# Fitting a nanobody to a winged helix-turn-helix regulator

How can one binder satisfy a surface where greasy side chains lie close to both acids and bases? Nonpolar groups reward burial, but charged groups must be repaid for the water they lose. This is the problem posed by our target, a winged helix-turn-helix transcriptional regulator from Euryhalocaulis.

Target sequence: MAIARAVDRRLFLLLERAHTRVFRDANNHLKSSIGLTVSQGGALFFLNRHDGCRIGDLAVGIGLGAPAATGLVDRMAKSGLVRRGAEKDDARASRVYLTEKGRGLSGAVADELKIFNDAIAHGFTDAEMETVYRFLTGLARGDYEGKL

Starting nanobody, 126 residues: QVQLQESGGGLVAAGGSLRLSCAASGNTFNLNEMGWYRQAPGKERELVASILPAGTTKYADSVKGRFTISRDNAKNTVYLAMASLKPEDTAVYYCAAVLAGLFAGFLPDPDEVDYWGQGTQVTVSS

All structures and binding effects here come from computation, not measurement. Each design makes replacements in the incumbent, the best binder so far, and is compared with it. Numbering runs sequentially along each chain and follows no antibody scheme.

## The CDR loops across the site

Design 1. How would you characterise the impact of Asn27Glu + Glu33Asp + Leu52Pro + Pro53Leu on the bound state?

Prediction: It is greatly destabilised. In the incumbent, Asn27 hydrogen-bonds to target Glu145, Glu33 grazes target His50, Leu52 rests against target His50 and Asp57, and Pro53 meets target Val60. The variant has no reliable placement. Shifting a proline may distort CDR2, but no single replacement can be blamed.

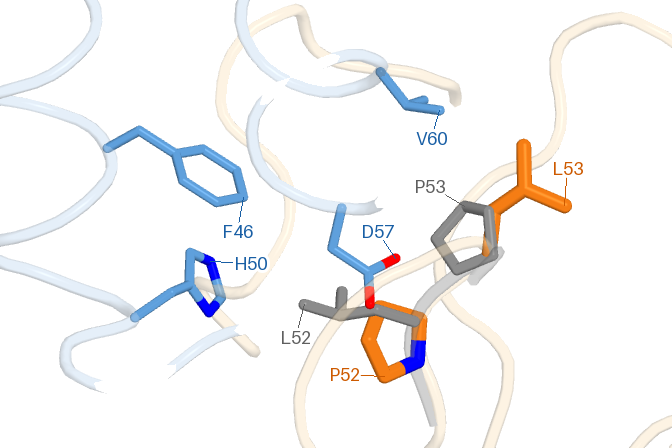
Leu52Pro + Pro53Leu overlaid on the incumbent's pose, with old side chains gray, new ones orange, and target Phe46, His50, Asp57 and Val60 blue. These views use one predicted model apiece and draw its polar contacts as dashes; the text goes by what most predictions agree on, which may be fewer bonds.

Design 2. Is binding preserved, improved, or reduced following Thr56Arg + Ala104Tyr + Phe106Trp + Leu107Asn?

Prediction: Sharply reduced. The incumbent's Thr56 touches target Cys53 and hydrogen-bonds to target Asp57 and the Arg54 backbone. Its Phe106 leans on target Arg49, which Ala104 only brushes, while Leu107 has no lasting contact. No convincing pose emerges, perhaps partly because arginine cannot reproduce threonine's short-range bonds.

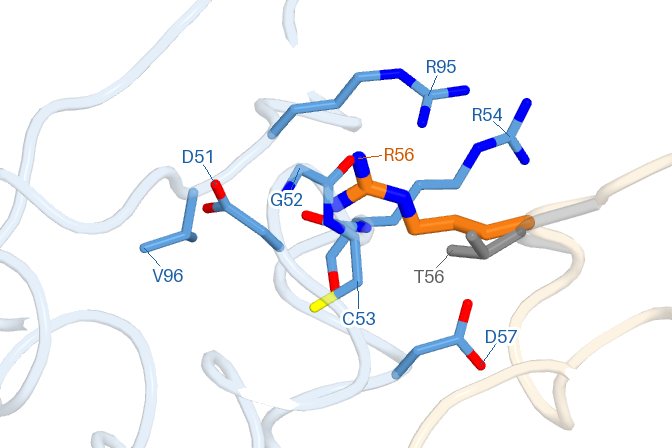
Thr56Arg overlaid on the incumbent's pose, near target Cys53, Arg54, Asp57 and Arg95.

Design 3. Is the effect of Leu99Lys on affinity positive, negative, or null?

Prediction: Negative. Leucine lies against target Ala140 and Arg141, whereas the lysine variant cannot be placed with confidence. A positive charge probably sits poorly beside that arginine.

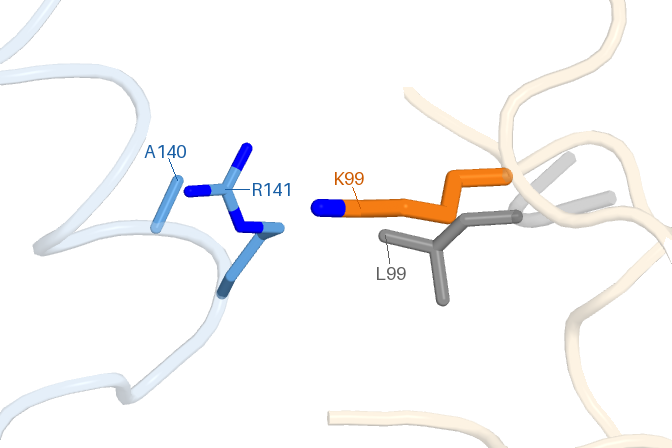
Leu99Lys beside target Ala140 and Arg141.

## CDR2 and its surroundings

Design 4. Is Ala54Arg harmful or helpful to the complex?

Prediction: Neither; it is roughly neutral and is not kept. The binder's backbone still bonds to target Arg54 and Asp57, which may explain the tolerance. Packing on target Gly56 disappears, as does binder Phe106's contact with target Arg49. In exchange, binder Glu33 engages target Arg49 and His50, and binder Thr56 settles against target Asp57.

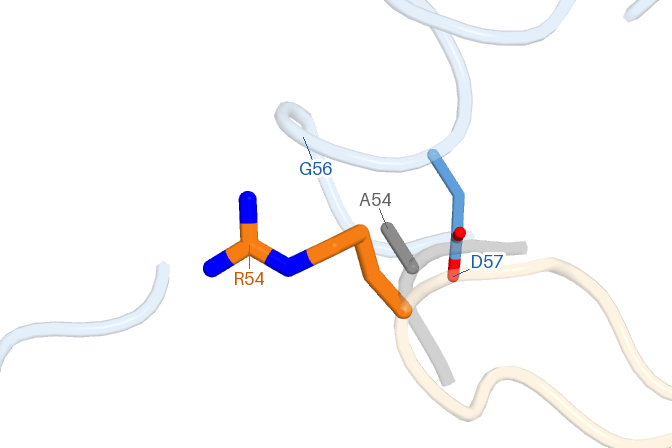
Ala54Arg beside target Gly56 and Asp57.

Design 5. Compared with the incumbent, does the Leu52Arg version bind better?

Prediction: No, binding declines steeply. Leucine's packing against target His50 and Asp57 gives way to an uncertain pose. Arginine might seem a natural partner for the aspartate, but its length and charge apparently do not suit this space.

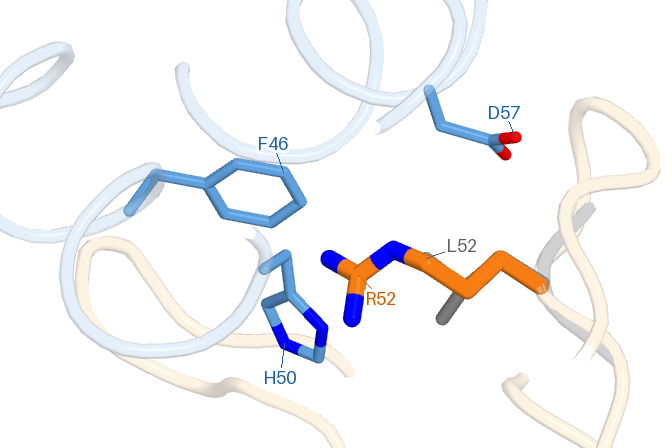
Leu52Arg overlaid on the incumbent's pose, near target Phe46, His50 and Asp57.

Design 6. What does Leu52Met + Thr56Leu + Ala104Ile + Asp114Gly do to the bound state?

Prediction: It strongly destabilises it, leaving no dependable pose. The binder gives up the Thr56 hydroxyl and the Asp114 carboxylate that pairs with target Arg141, while side chains near target His50 and Arg49 change shape. Any of these could contribute.

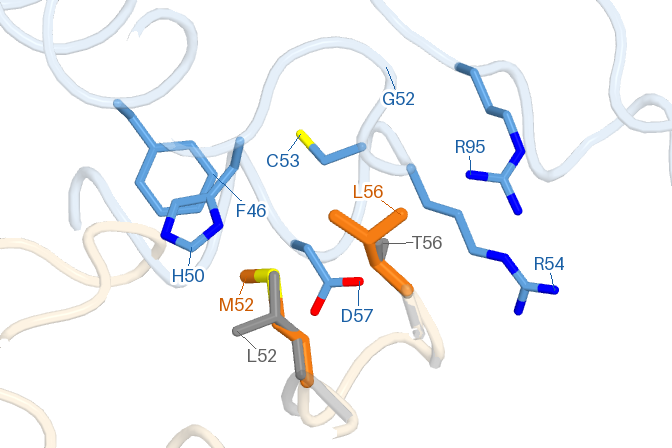
Leu52Met + Thr56Leu overlaid on the incumbent's pose, near target Phe46, His50, Cys53 and Asp57.

Design 7. Does Leu52Ser preserve, improve, or reduce binding?

Prediction: It reduces binding greatly, and the pose becomes unclear. Serine is probably too small and polar to cover target His50 and Asp57 as leucine does. Together with the arginine result, this suggests a need for moderate nonpolar bulk.

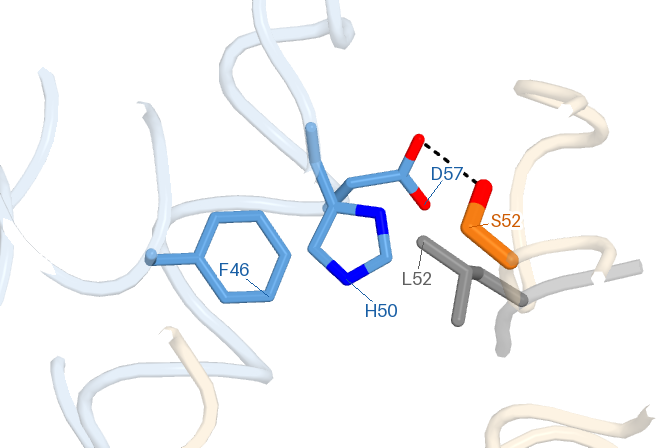
Leu52Ser beside target Phe46, His50 and Asp57.

Design 8. Is the effect of Ala54Thr on affinity positive, negative, or null?

Prediction: Negative. Alanine fits against target Gly56 and Asp57, but threonine yields no trustworthy arrangement. Since arginine is tolerated, size alone is an unlikely cause, and branching next to the backbone may be the difficulty.

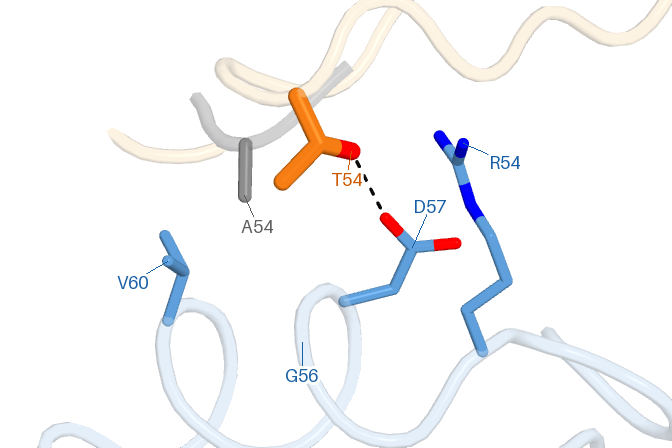
Ala54Thr beside target Arg54, Gly56, Asp57 and Val60.

## CDR3 and the target's helices

Design 9. Is Pro108Asp harmful or helpful to the complex?

Prediction: Helpful, and this design becomes the incumbent. Proline makes no persistent contact, whereas aspartate forms a salt bridge with target Arg49. Binder Phe106 also gains packing against target Phe45 and Phe46, and the backbone of binder Val113 bonds to target Arg141. The new charge pair, perhaps aided by a freer backbone, seems to seat CDR3 more fully.

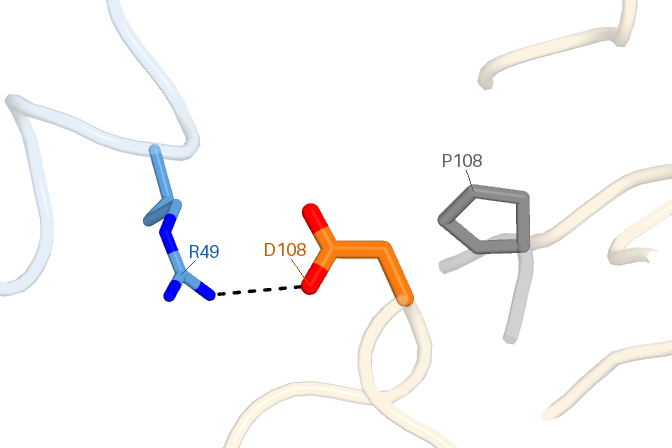
Pro108Asp beside target Arg49.

Design 10. Does the Asn32Gly + Thr56Ser + Leu102Gly + Phe106Gly version bind better than the incumbent?

Prediction: No, binding is on a par, and the incumbent stays. Serine retains threonine's hydrogen bonds, and binder Asn32 has only faint contacts to lose. Gly102 trades packing on target Phe23, Val38, Gly42 and Ile62 for a backbone bond to target Gly61. Gly106 surrenders nearly all of phenylalanine's contacts, while binder Glu33 moves against target His50. The contacts do not readily explain why so much lost packing costs so little.

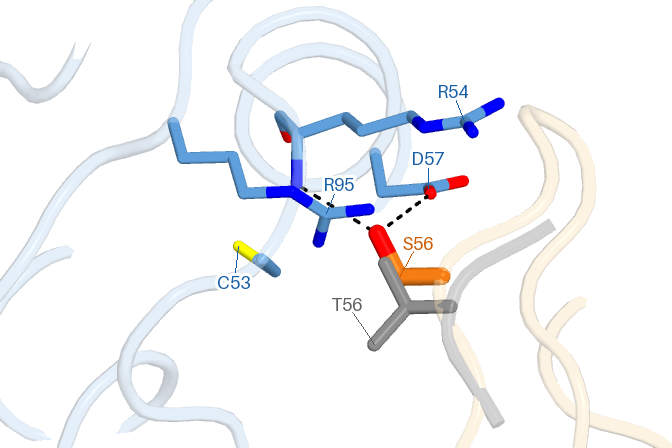
Thr56Ser beside target Cys53, Arg54, Asp57 and Arg95.

Design 11. How does the bound state respond to Glu33Gly + Leu52Arg + Phe103Asp + Tyr115Arg?

Prediction: It is severely destabilised, with no credible pose. The incumbent's Phe103 nestles among target Val38, Gly41, Gly42, Phe45, Val109 and Leu113, an unpromising home for aspartate. Its Tyr115 lies on target Arg141, where another arginine could be repelled. However, Leu52Arg is very damaging alone, so the cost of the others is unknown.

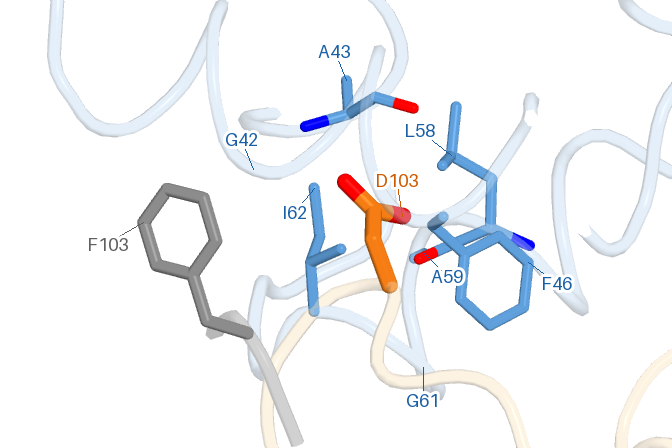
Phe103Asp overlaid on the incumbent's pose, near target Gly42, Phe46, Gly61 and Ile62.

Design 12. Is binding preserved, improved, or reduced following Leu102Phe?

Prediction: Reduced. The ring reaches the same target residues as leucine: Phe23, Val38, Gly42 and Ile62. Yet binder Leu99 loses target Ala140, and binder Phe103 loses target Val38, suggesting that the extra bulk displaces its neighbours.

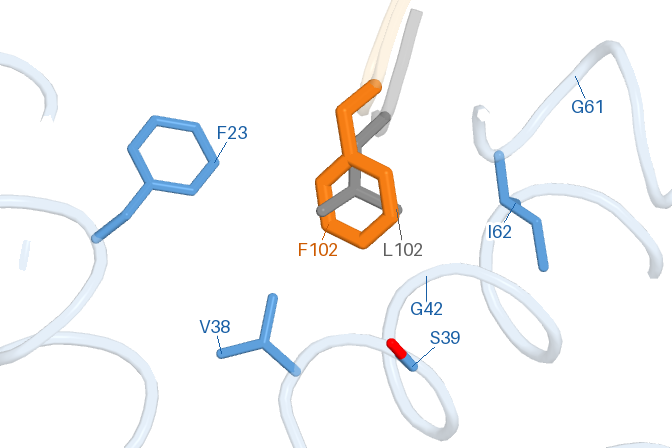
Leu102Phe among target Phe23, Val38, Gly42 and Ile62.

## Around target Asp57

Design 13. Is the effect of Glu33Asp + Thr56Met + Gly101Ala + Phe106Trp on affinity positive, negative, or null?

Prediction: Strongly negative. Methionine touches target His50 and Cys53 but makes none of threonine's hydrogen bonds. Tryptophan keeps target Arg49 while losing Phe45, Phe46 and His50. Contacts at binder positions 33 and 101 are unchanged. The missing hydrogen bonds are a plausible cause, though not an isolated one.

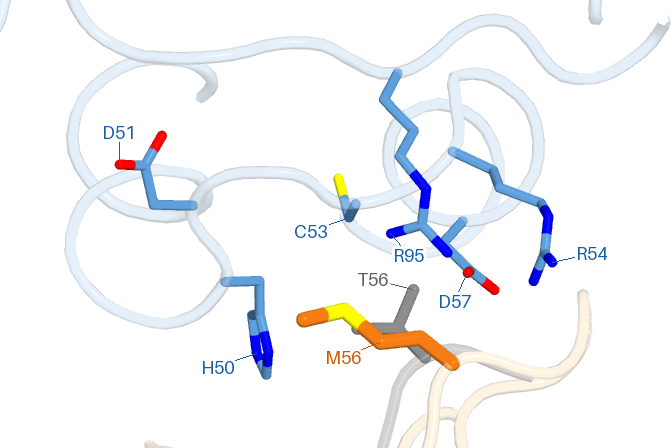
Thr56Met beside target His50, Cys53, Arg54 and Asp57.

Design 14. Does Gly55Leu harm or help the complex?

Prediction: Neither, so the incumbent stands. Glycine only skims target Arg54 and Asp57, and leucine bonds to that arginine through its backbone. The added side chain seems to find little to do.

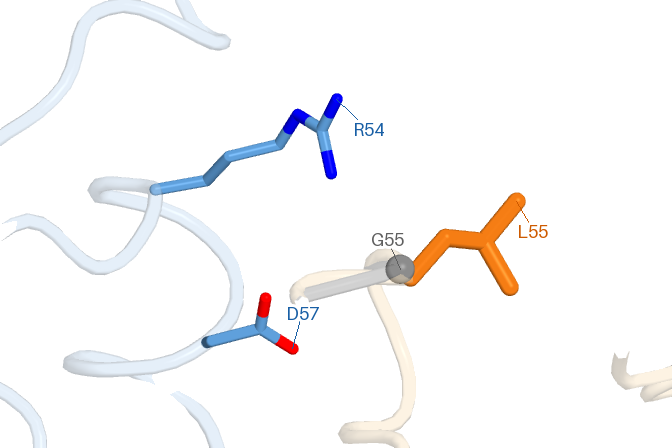
Gly55Leu beside target Arg54 and Asp57.

Design 15. Compared with the incumbent, does Ala54Arg + Gly55Leu + Thr56Ser + Ala100Ile improve binding?

Prediction: Yes, and all four replacements are carried forward. Isoleucine presses against target Val60, which alanine scarcely reaches. The backbones of binder residues 54 to 56 all bond to target Asp57, and serine preserves threonine's hydrogen bonds. Ala100Ile is tempting to credit because the others appear in neutral designs, but it is not tested alone, and the combination may matter.

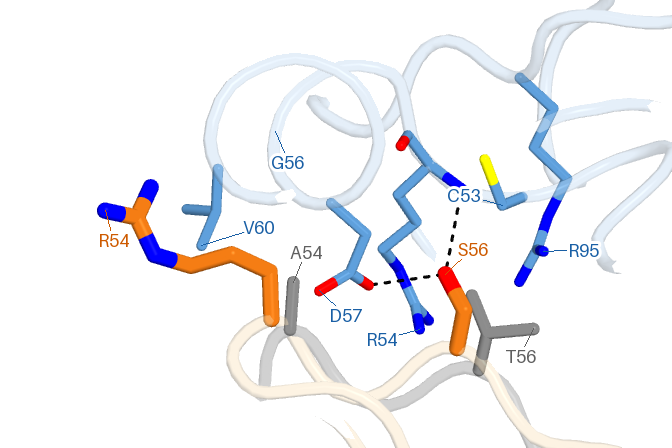
Ala54Arg + Thr56Ser beside target Cys53, Arg54, Gly56, Asp57 and Val60.

## Near target Ala140 and Val60

Design 16. How would you characterise the impact of Asn30Leu on the bound state?

Prediction: It is destabilised. Asparagine makes only glancing contact with target Ala140, and leucine has no consistent partner, so the contacts leave this result unexplained.

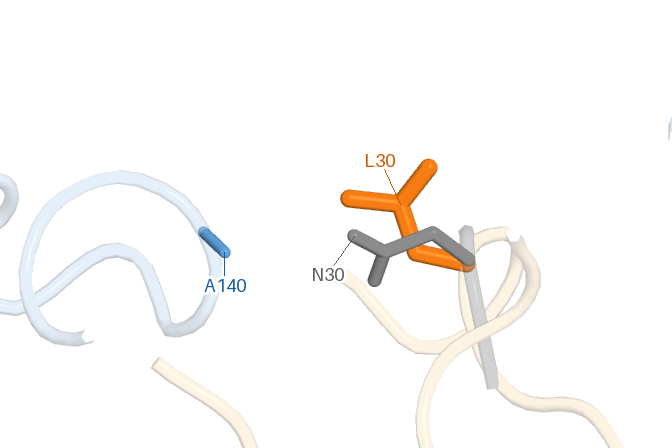
Asn30Leu near target Ala140.

Design 17. Is binding preserved, improved, or reduced following Ile100Val?

Prediction: Preserved, and the incumbent keeps isoleucine. The shorter valine hardly reaches target Val60, which suggests that close packing there is not essential.

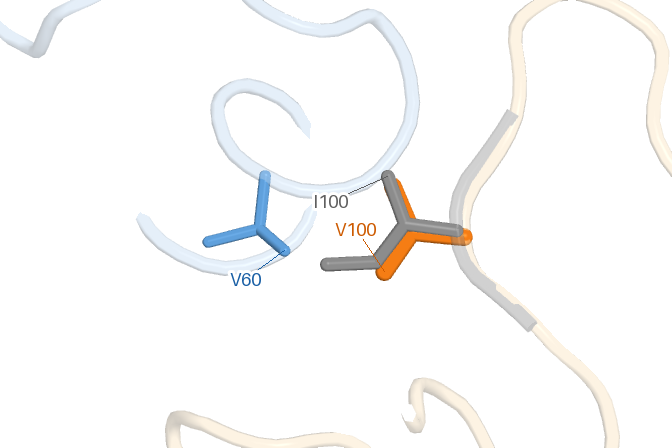
Ile100Val beside target Val60.

## The whole interface

The best design overall is design 15, carrying Ala54Arg + Gly55Leu + Thr56Ser + Ala100Ile + Pro108Asp. It is predicted to bind far better than the starting nanobody, with moderate confidence in the modelled interface.

Final sequence: QVQLQESGGGLVAAGGSLRLSCAASGNTFNLNEMGWYRQAPGKERELVASILPRLSTKYADSVKGRFTISRDNAKNTVYLAMASLKPEDTAVYYCAAVLIGLFAGFLDDPDEVDYWGQGTQVTVSS

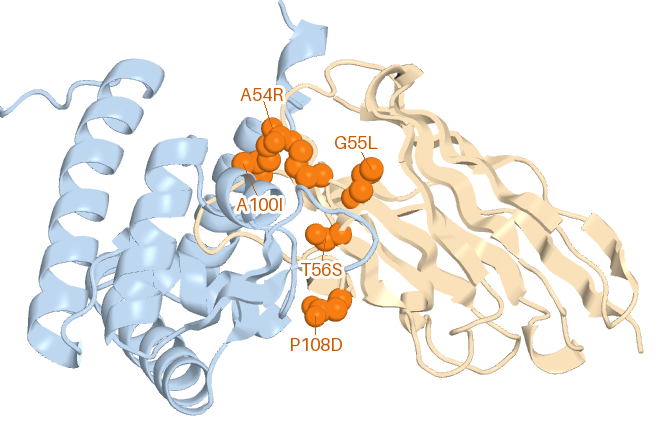
The final complex, with the target pale blue, the binder pale orange, and side chains that differ from the start as orange spheres.

In CDR2, the predictions favor leucine at 52 against target Phe46, His50 and Asp57, a backbone at 54 to 56 that can bond to that aspartate, and a small hydroxyl side chain at 56.

In CDR3, they favor aspartate at 108 opposite target Arg49, the only replacement that helps on its own. Binder Leu99, Asp114 and Tyr115 surround target Arg141, while binder Leu102, Phe103 and Phe106 cover the nonpolar helical surface. Contact does not prove necessity, however, since one design loses the side chains at 102 and 106 without a net predicted cost.

The predictions argue against arginine or serine at binder position 52, threonine at 54, lysine at 99, phenylalanine at 102 and leucine at 30. Losing the hydroxyl at 56 also looks unfavorable, although that evidence comes only from combined replacements.